Researcher: The target is a TfoX N-terminal domain-containing protein from Tersicoccus, possibly just one domain of it. Its sequence is: MGSGAELFERIAGDVATGPGVTRGRMFHAPDLRVHGKVFAFVGRDGRLIVKLPPERVQQVLAEGEGDLVELGGRRMREWVGLCGAASGDGAPDGAAAEGPGAGTGVERRWRAAVDDACAYVRRLHEP

The starting design, a helical minibinder, is: GPTLYELALRDAKAYIARKRRRGENADVLSEEEVLYLARRFVRKQNEKDLEKIKYIFMVIVIEL

Predicted structure:
Amino acid sequence: MGSGAELFERIAGDVATGPGVTRGRMFHAPDLRVHGKVFAFVGRDGRLIVKLPPERVQQVLAEGEGDLVELGGRRMREWVGLCGAASGDGAPDGAAAEGPGAGTGVERRWRAAVDDACAYVRRLHEP
Amino acid sequence: GPTLYELALRDAKAYIARKRRRGENADVLSEEEVLYLARRFVRKQNEKDLEKIKYIFMVIVIEL
């Protein structure tokens, strides 16, 4: 697990205190669920994968904040991968080169996206 | 030809339809069911990367 997974665990610990929000896992990929429906998880590459309305996915892509999720040749319209911290598969020599602000910036963006995804999925499953 | 996603989606839908015909709840598929679908798909399509196929099915069942 890379640094993205560690960041997700911190965020999930705070978010899971919300109403109807639970933590889960499928194939060792940790996730967040609202009323049993997954809205966020950590992808295989250590990026945060969140479910958002298609127009919000397009905004994230247009701003350069993340990438489309593509699975088996299909570009997913309601899922987007957000860039995380530096490489999660090795300890770089200059781990402190970015400074505290870089990690803070990523965490702020991930928390906002997780909150938006939770709200969206909660809306999808309300009467 | 169809994409891996489209073939996996077809298989997942067929599995869900069969479950419902038996009177079983298919609103949420278990990890074991996703693994079953992935292993069957790997063999049927001559795929080598089971982990990739598991992720495809995982996302499909989340979407369904």

What is the site like?

Modeller: Target strands supply M26, K37, V38, F41, K51 and W79, while loops supply F27, R44 and the stretch around G72. All structures and binding outcomes here are computer predictions, not measurements.

Researcher: What do the binder changes Y55F and E63R do?

Modeller: Predicted binding is weaker, and the binder cannot be placed reliably. In helix 3, Y55 lay against target R44, and E63 formed a salt bridge with target K51 and a hydrogen bond with target W79. Arginine might repel that lysine, but neither change is isolated.

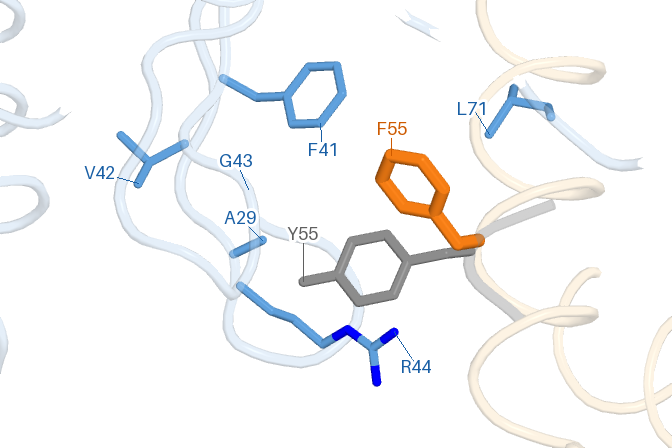
Y55F near target F41, R44 and L71, with the old side chain gray, the new one orange and target residues blue. Only one of the repeated predictions is pictured each time, with dashes for its possible hydrogen bonds; only those that persist from model to model count as bonds in the text.

Researcher: And R39E with I62N?

Modeller: Predicted binding is much stronger, making this the best design so far. Position 39 has no lasting target contact either way. In helix 3, I62 rested on target V38 and W79; N62 hydrogen-bonds to V38's backbone and, through its own backbone, to target K37. A polar residue plausibly suits this exposed strand backbone, though R39E may contribute.

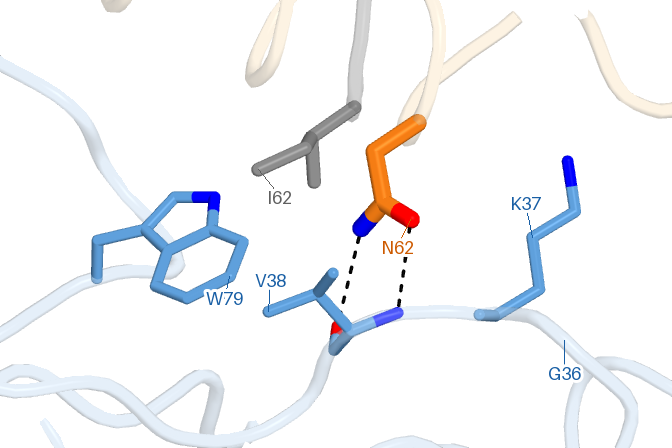
I62N beside target K37, V38 and W79.

Researcher: What about adding M58S?

Modeller: It is predicted to stabilize the complex and is carried forward. Both side chains touch target M26. With serine, binder Y55 trades target A29 for L71, and binder E63 gains contact with target W79. The smaller residue may let helix 3 settle better.

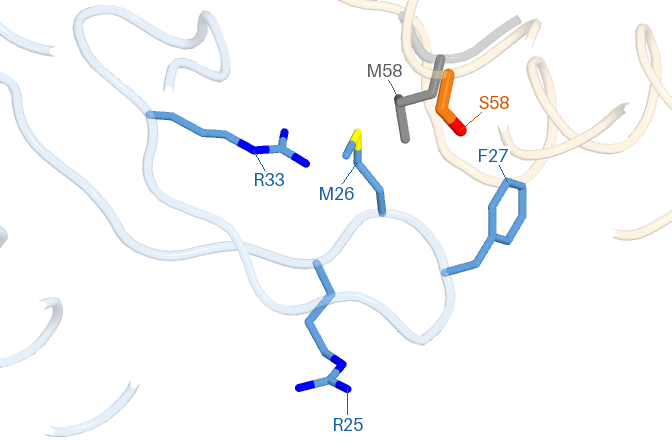
M58S near target M26 and F27.

Researcher: Does N62S make a difference?

Modeller: Predicted binding weakens, so N62 stays. Serine still bonds to target V38's backbone, but the hydrogen bond to target K37 disappears. Asparagine's longer reach may position the helix for both.

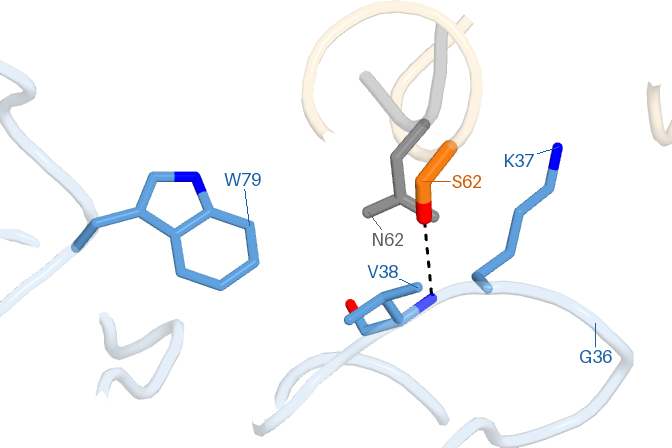
N62S beside target K37 and V38.

Researcher: How do K52E and Y55M fare?

Modeller: Together they give stronger predicted binding and become the best design so far. Binder position 52 only grazes the target, before and after. Y55 touched target F41 and L71, whereas M55 touches F41 and M26. Flexible methionine may fit this hydrophobic patch better, and glutamate may be more comfortable near target R44, but the credit cannot be divided.

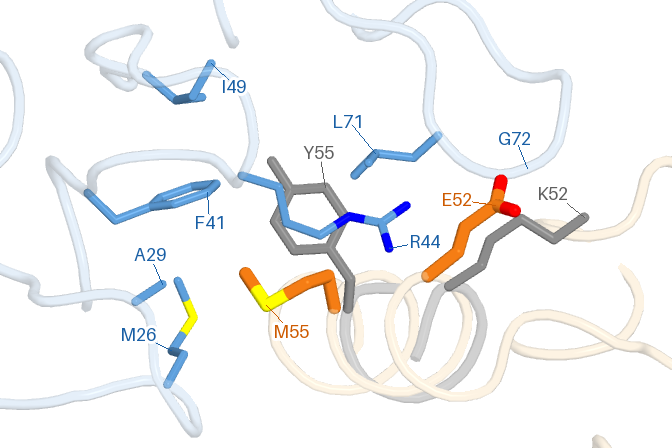
K52E and Y55M among target M26, F41, R44 and L71.

Researcher: And L4M, in helix 1?

Modeller: Predicted binding is essentially unchanged, so L4 stays. Both residues lie against target G72 and make a backbone-to-backbone hydrogen bond with it, which needs no particular side chain.

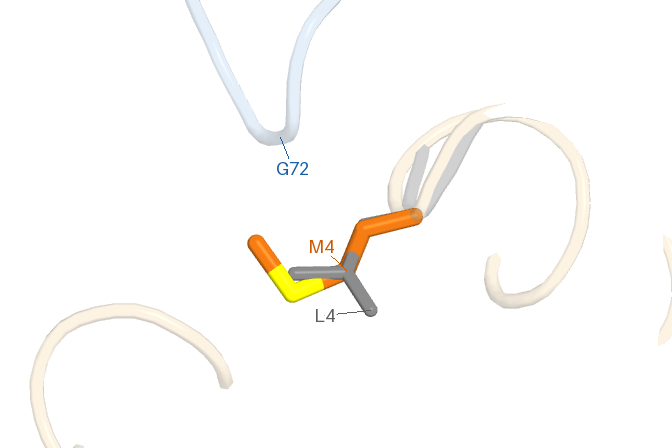
L4M beside target G72.

Researcher: What happens with Y5D and E63Q?

Modeller: They are predicted to destabilize the complex severely, leaving no trustworthy binding arrangement. Binder Y5 covered target L71, G72, R74 and M76, which short, charged aspartate is unlikely to manage. Glutamine also removes the charge that paired with target K51. Either loss could matter.

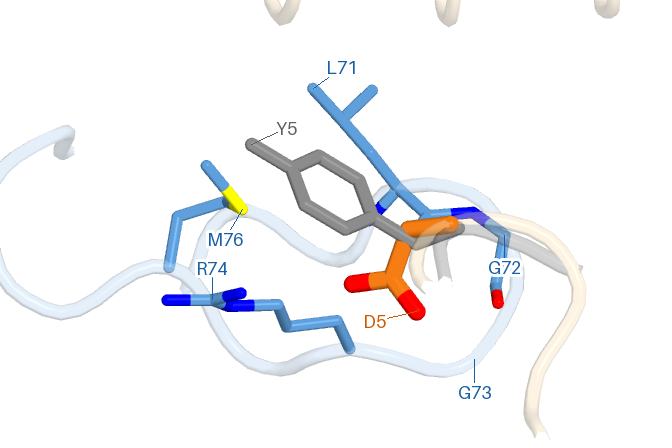
Y5D, laid onto the earlier design's pose, near target L71, G72, R74 and M76.

Researcher: What about L35F, in helix 2?

Modeller: Predicted binding stays about level, and L35 is retained. Either side chain offers target F27 a hydrophobic surface, and the ring brings no evident advantage.

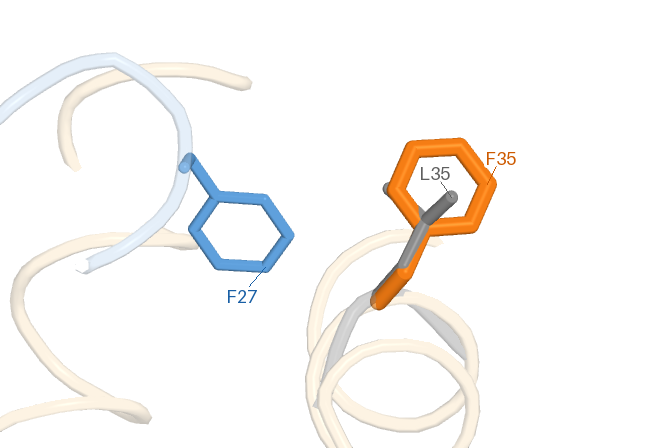
L35F beside target F27.

Researcher: And E31N, in the same helix?

Modeller: It makes little difference to predicted binding and is not kept. Asparagine still touches target F27, while its hydrogen bond moves from F27's backbone to target R25's. A negative charge seems dispensable here.

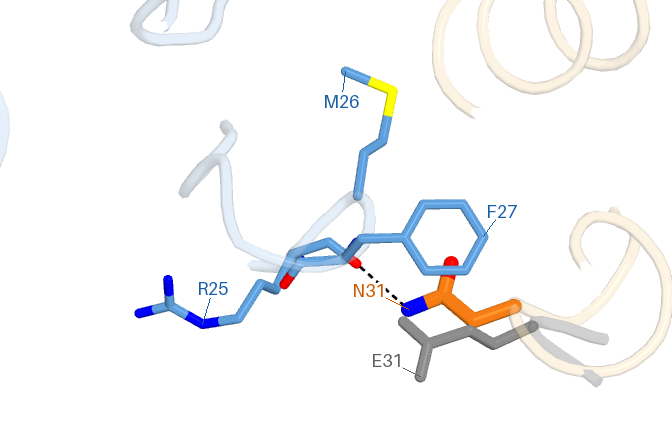
E31N near target R25, M26 and F27.

Researcher: What does Y5M do?

Modeller: Predicted binding is far weaker. Methionine still reaches target L71, R74 and M76, but loses G72, including the backbone hydrogen bond. Binder L4 loses its bond to G72 too, and binder T3 leaves target G73. Tyrosine's ring may hold this loop where the backbones can pair.

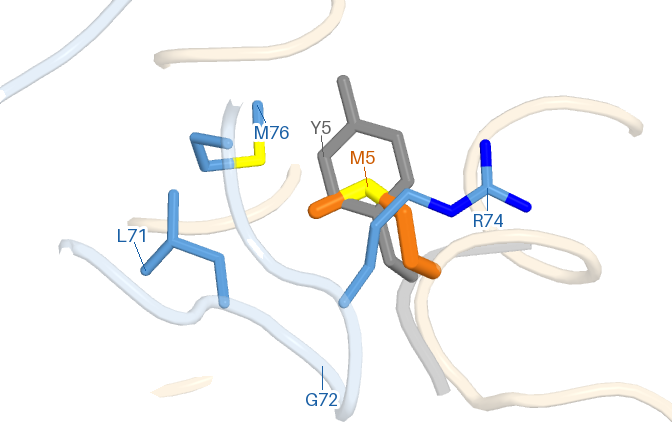
Y5M among target L71, G72, R74 and M76.

Researcher: And L4S?

Modeller: The complex is predicted to be about as stable, so L4 remains. Even small, polar serine keeps the contact and backbone bond with target G72, suggesting that leucine's bulk adds little.

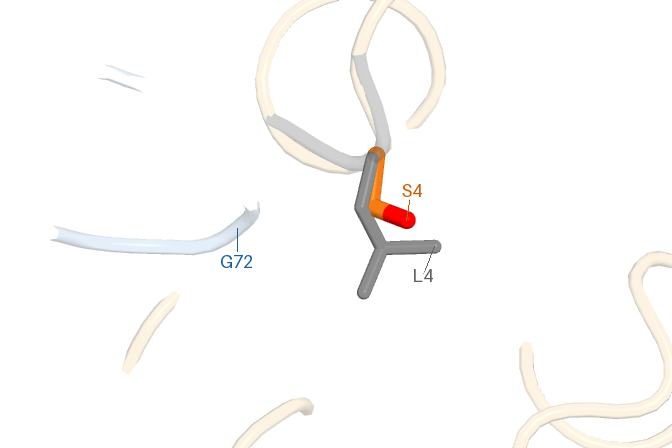
L4S beside target G72.

Researcher: How about N46G with N62S?

Modeller: The pair is predicted to destabilize the complex. Binder loop position 46 makes no steady target contact. Serine again keeps the bond to target V38 without the one to K37, and binder E31 and V34 leave target F27. The outcome resembles N62S alone, so that change may suffice to explain it.

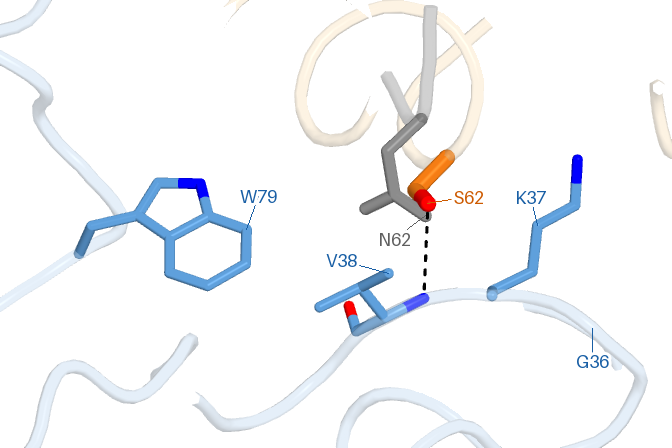
N62S near target K37 and V38.

Researcher: And D49P with E51N?

Modeller: Predicted binding is weaker. Binder D49, in the loop before helix 3, loses its salt bridge to target R44, and position 51 goes from resting against that arginine to brushing it. Removing both acids probably leaves R44 poorly partnered, though proline could also reshape the loop.

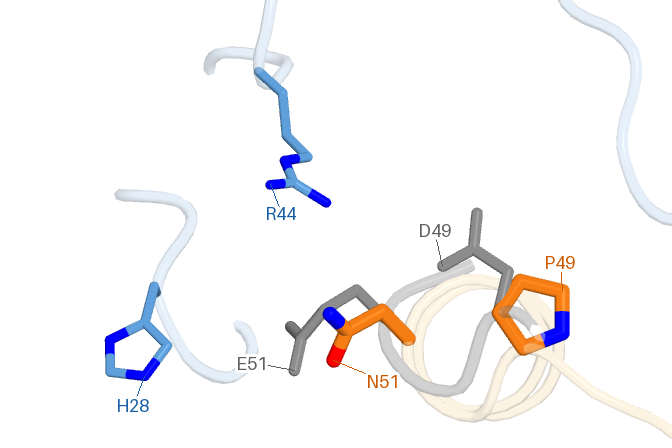
D49P and E51N near target H28 and R44.

Researcher: What about Y5Q?

Modeller: Predicted binding becomes much weaker. Glutamine hydrogen-bonds to the backbones of target L71 and R74, but gives up M76 and G72, and binder L4 also leaves G72. New polar bonds apparently cannot replace the ring's broad coverage.

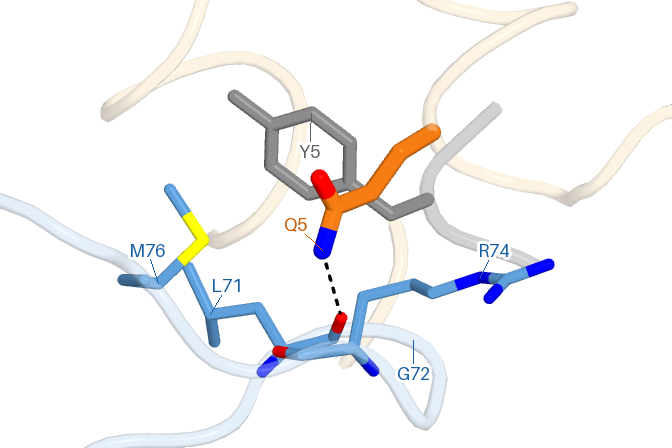
Y5Q among target L71, G72, R74 and M76.

Researcher: How do E31D and E52L fare?

Modeller: They are predicted to destabilize the complex greatly. Shorter D31 forms a salt bridge with target R33 but abandons target F27. L52, like E52, only skims target R44. Since asparagine at 31 kept F27 contact and was tolerated, losing F27 may matter, but so may losing the charge at 52.

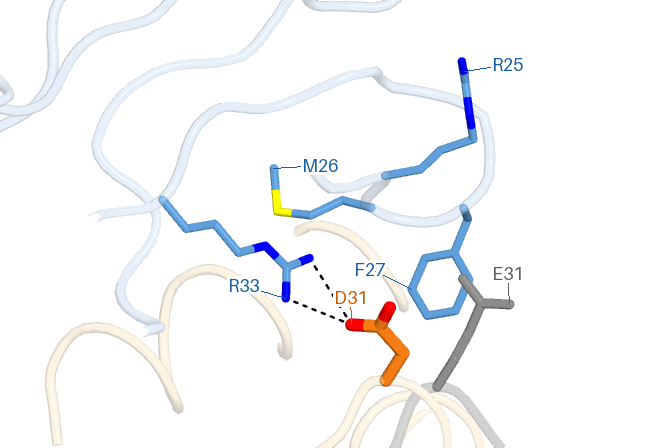
E31D near target R25, F27 and R33.

Researcher: And K54R with I56S?

Modeller: Predicted binding is far weaker, and no dependable placement emerges. In helix 3, K54 lay against target F27 and I56 against target L71. Serine removes hydrophobic surface, and arginine's broader tip may fit poorly, but their effects cannot be separated.

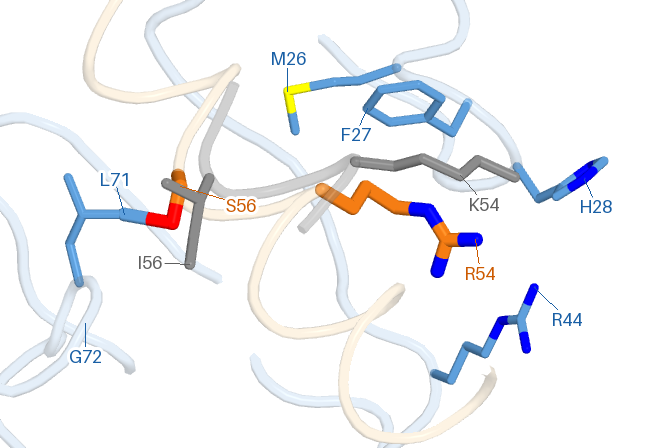
K54R and I56S near target F27 and L71.

Researcher: What about L4S with E51M?

Modeller: This design has much weaker predicted binding. S4 keeps its backbone bond to target G72, while binder M51 touches target F27 instead of R44. L4S alone was neutral, which points to E51M, perhaps because an acid beside R44 is lost.

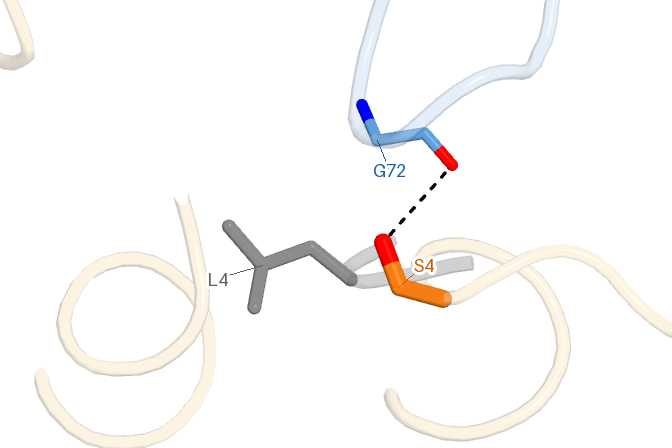
L4S next to target G72.

Researcher: And L4F with M55K?

Modeller: They are predicted to destabilize the complex sharply. F4 preserves the contacts with target G72. Binder K55 leaves target M26 and F41 for L71, and binder D49 loses its salt bridge to target R44. A charge in the hydrophobic patch is the likelier cause, though L4F has no separate test.

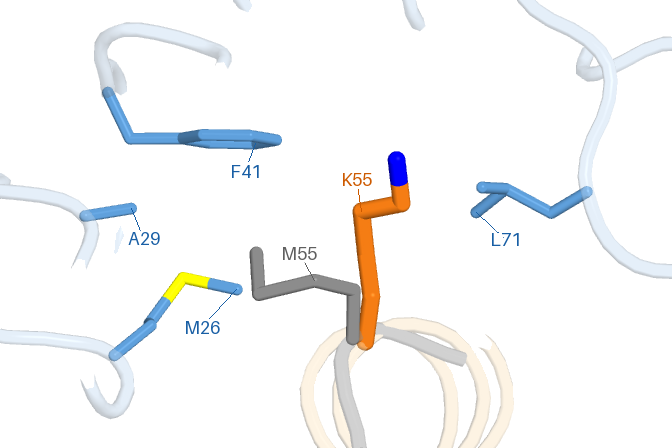
M55K among target M26, F41 and L71.

Researcher: What do L4Y and K54S do?

Modeller: Predicted binding weakens. Y4 holds on to target G72, but S54 scarcely reaches target F27, and binder E31 loses F27 too. Lysine's long carbon chain probably helps enclose that ring, although L4Y may share responsibility.

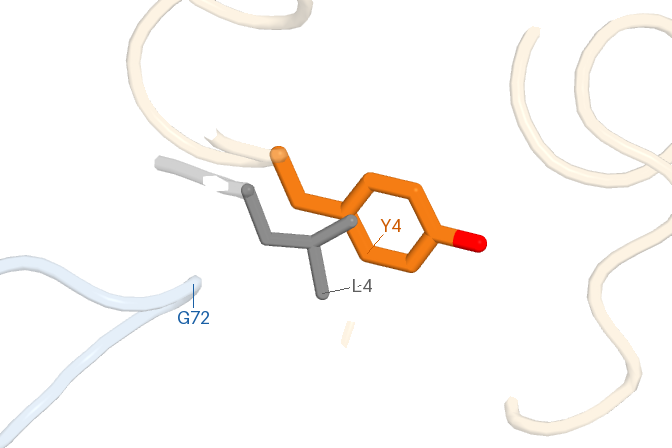
L4Y beside target G72.

Researcher: Which design is best overall?

Modeller: The one carrying R39E, K52E, Y55M, M58S and I62N. Its predicted binding is far stronger than the start's, and its interface is modelled confidently. Its sequence is: GPTLYELALRDAKAYIARKRRRGENADVLSEEEVLYLAERFVRKQNEKDLEEIKMIFSVIVNEL

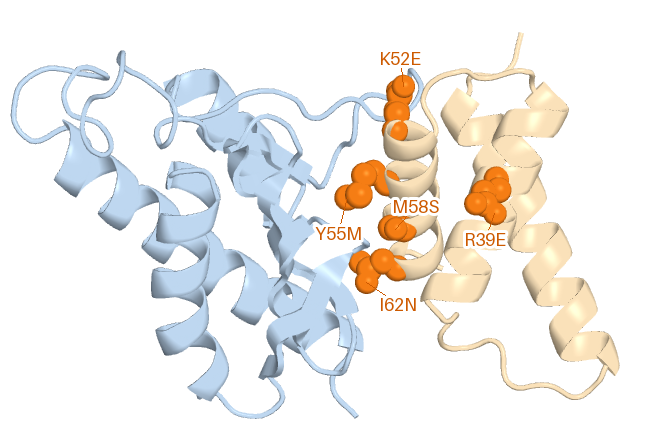
The final complex, with the target pale blue, the binder pale orange and side chains that differ from the start as orange spheres.

Researcher: So what does this target want from a binder?

Modeller: The predictions favor tyrosine at binder position 5, against the target's G72 loop, while position 4 contributes mainly backbone. Target F27 is enclosed by binder E31, V34, L35 and K54, with some freedom at 31 and 35. Along helix 3, they favor hydrophobic M55, I56 and V59 against target M26, F41 and L71, small serine at 58, and asparagine at 62 beside target K37 and V38. Acids at binder positions 49 and 51 suit target R44, and one at 63 suits target K51.

They disfavor replacing Y5 or shortening N62 to serine. On less direct evidence from paired changes, they also argue against removing those acids, putting a charge at 55, or drawing the binder away from target F27.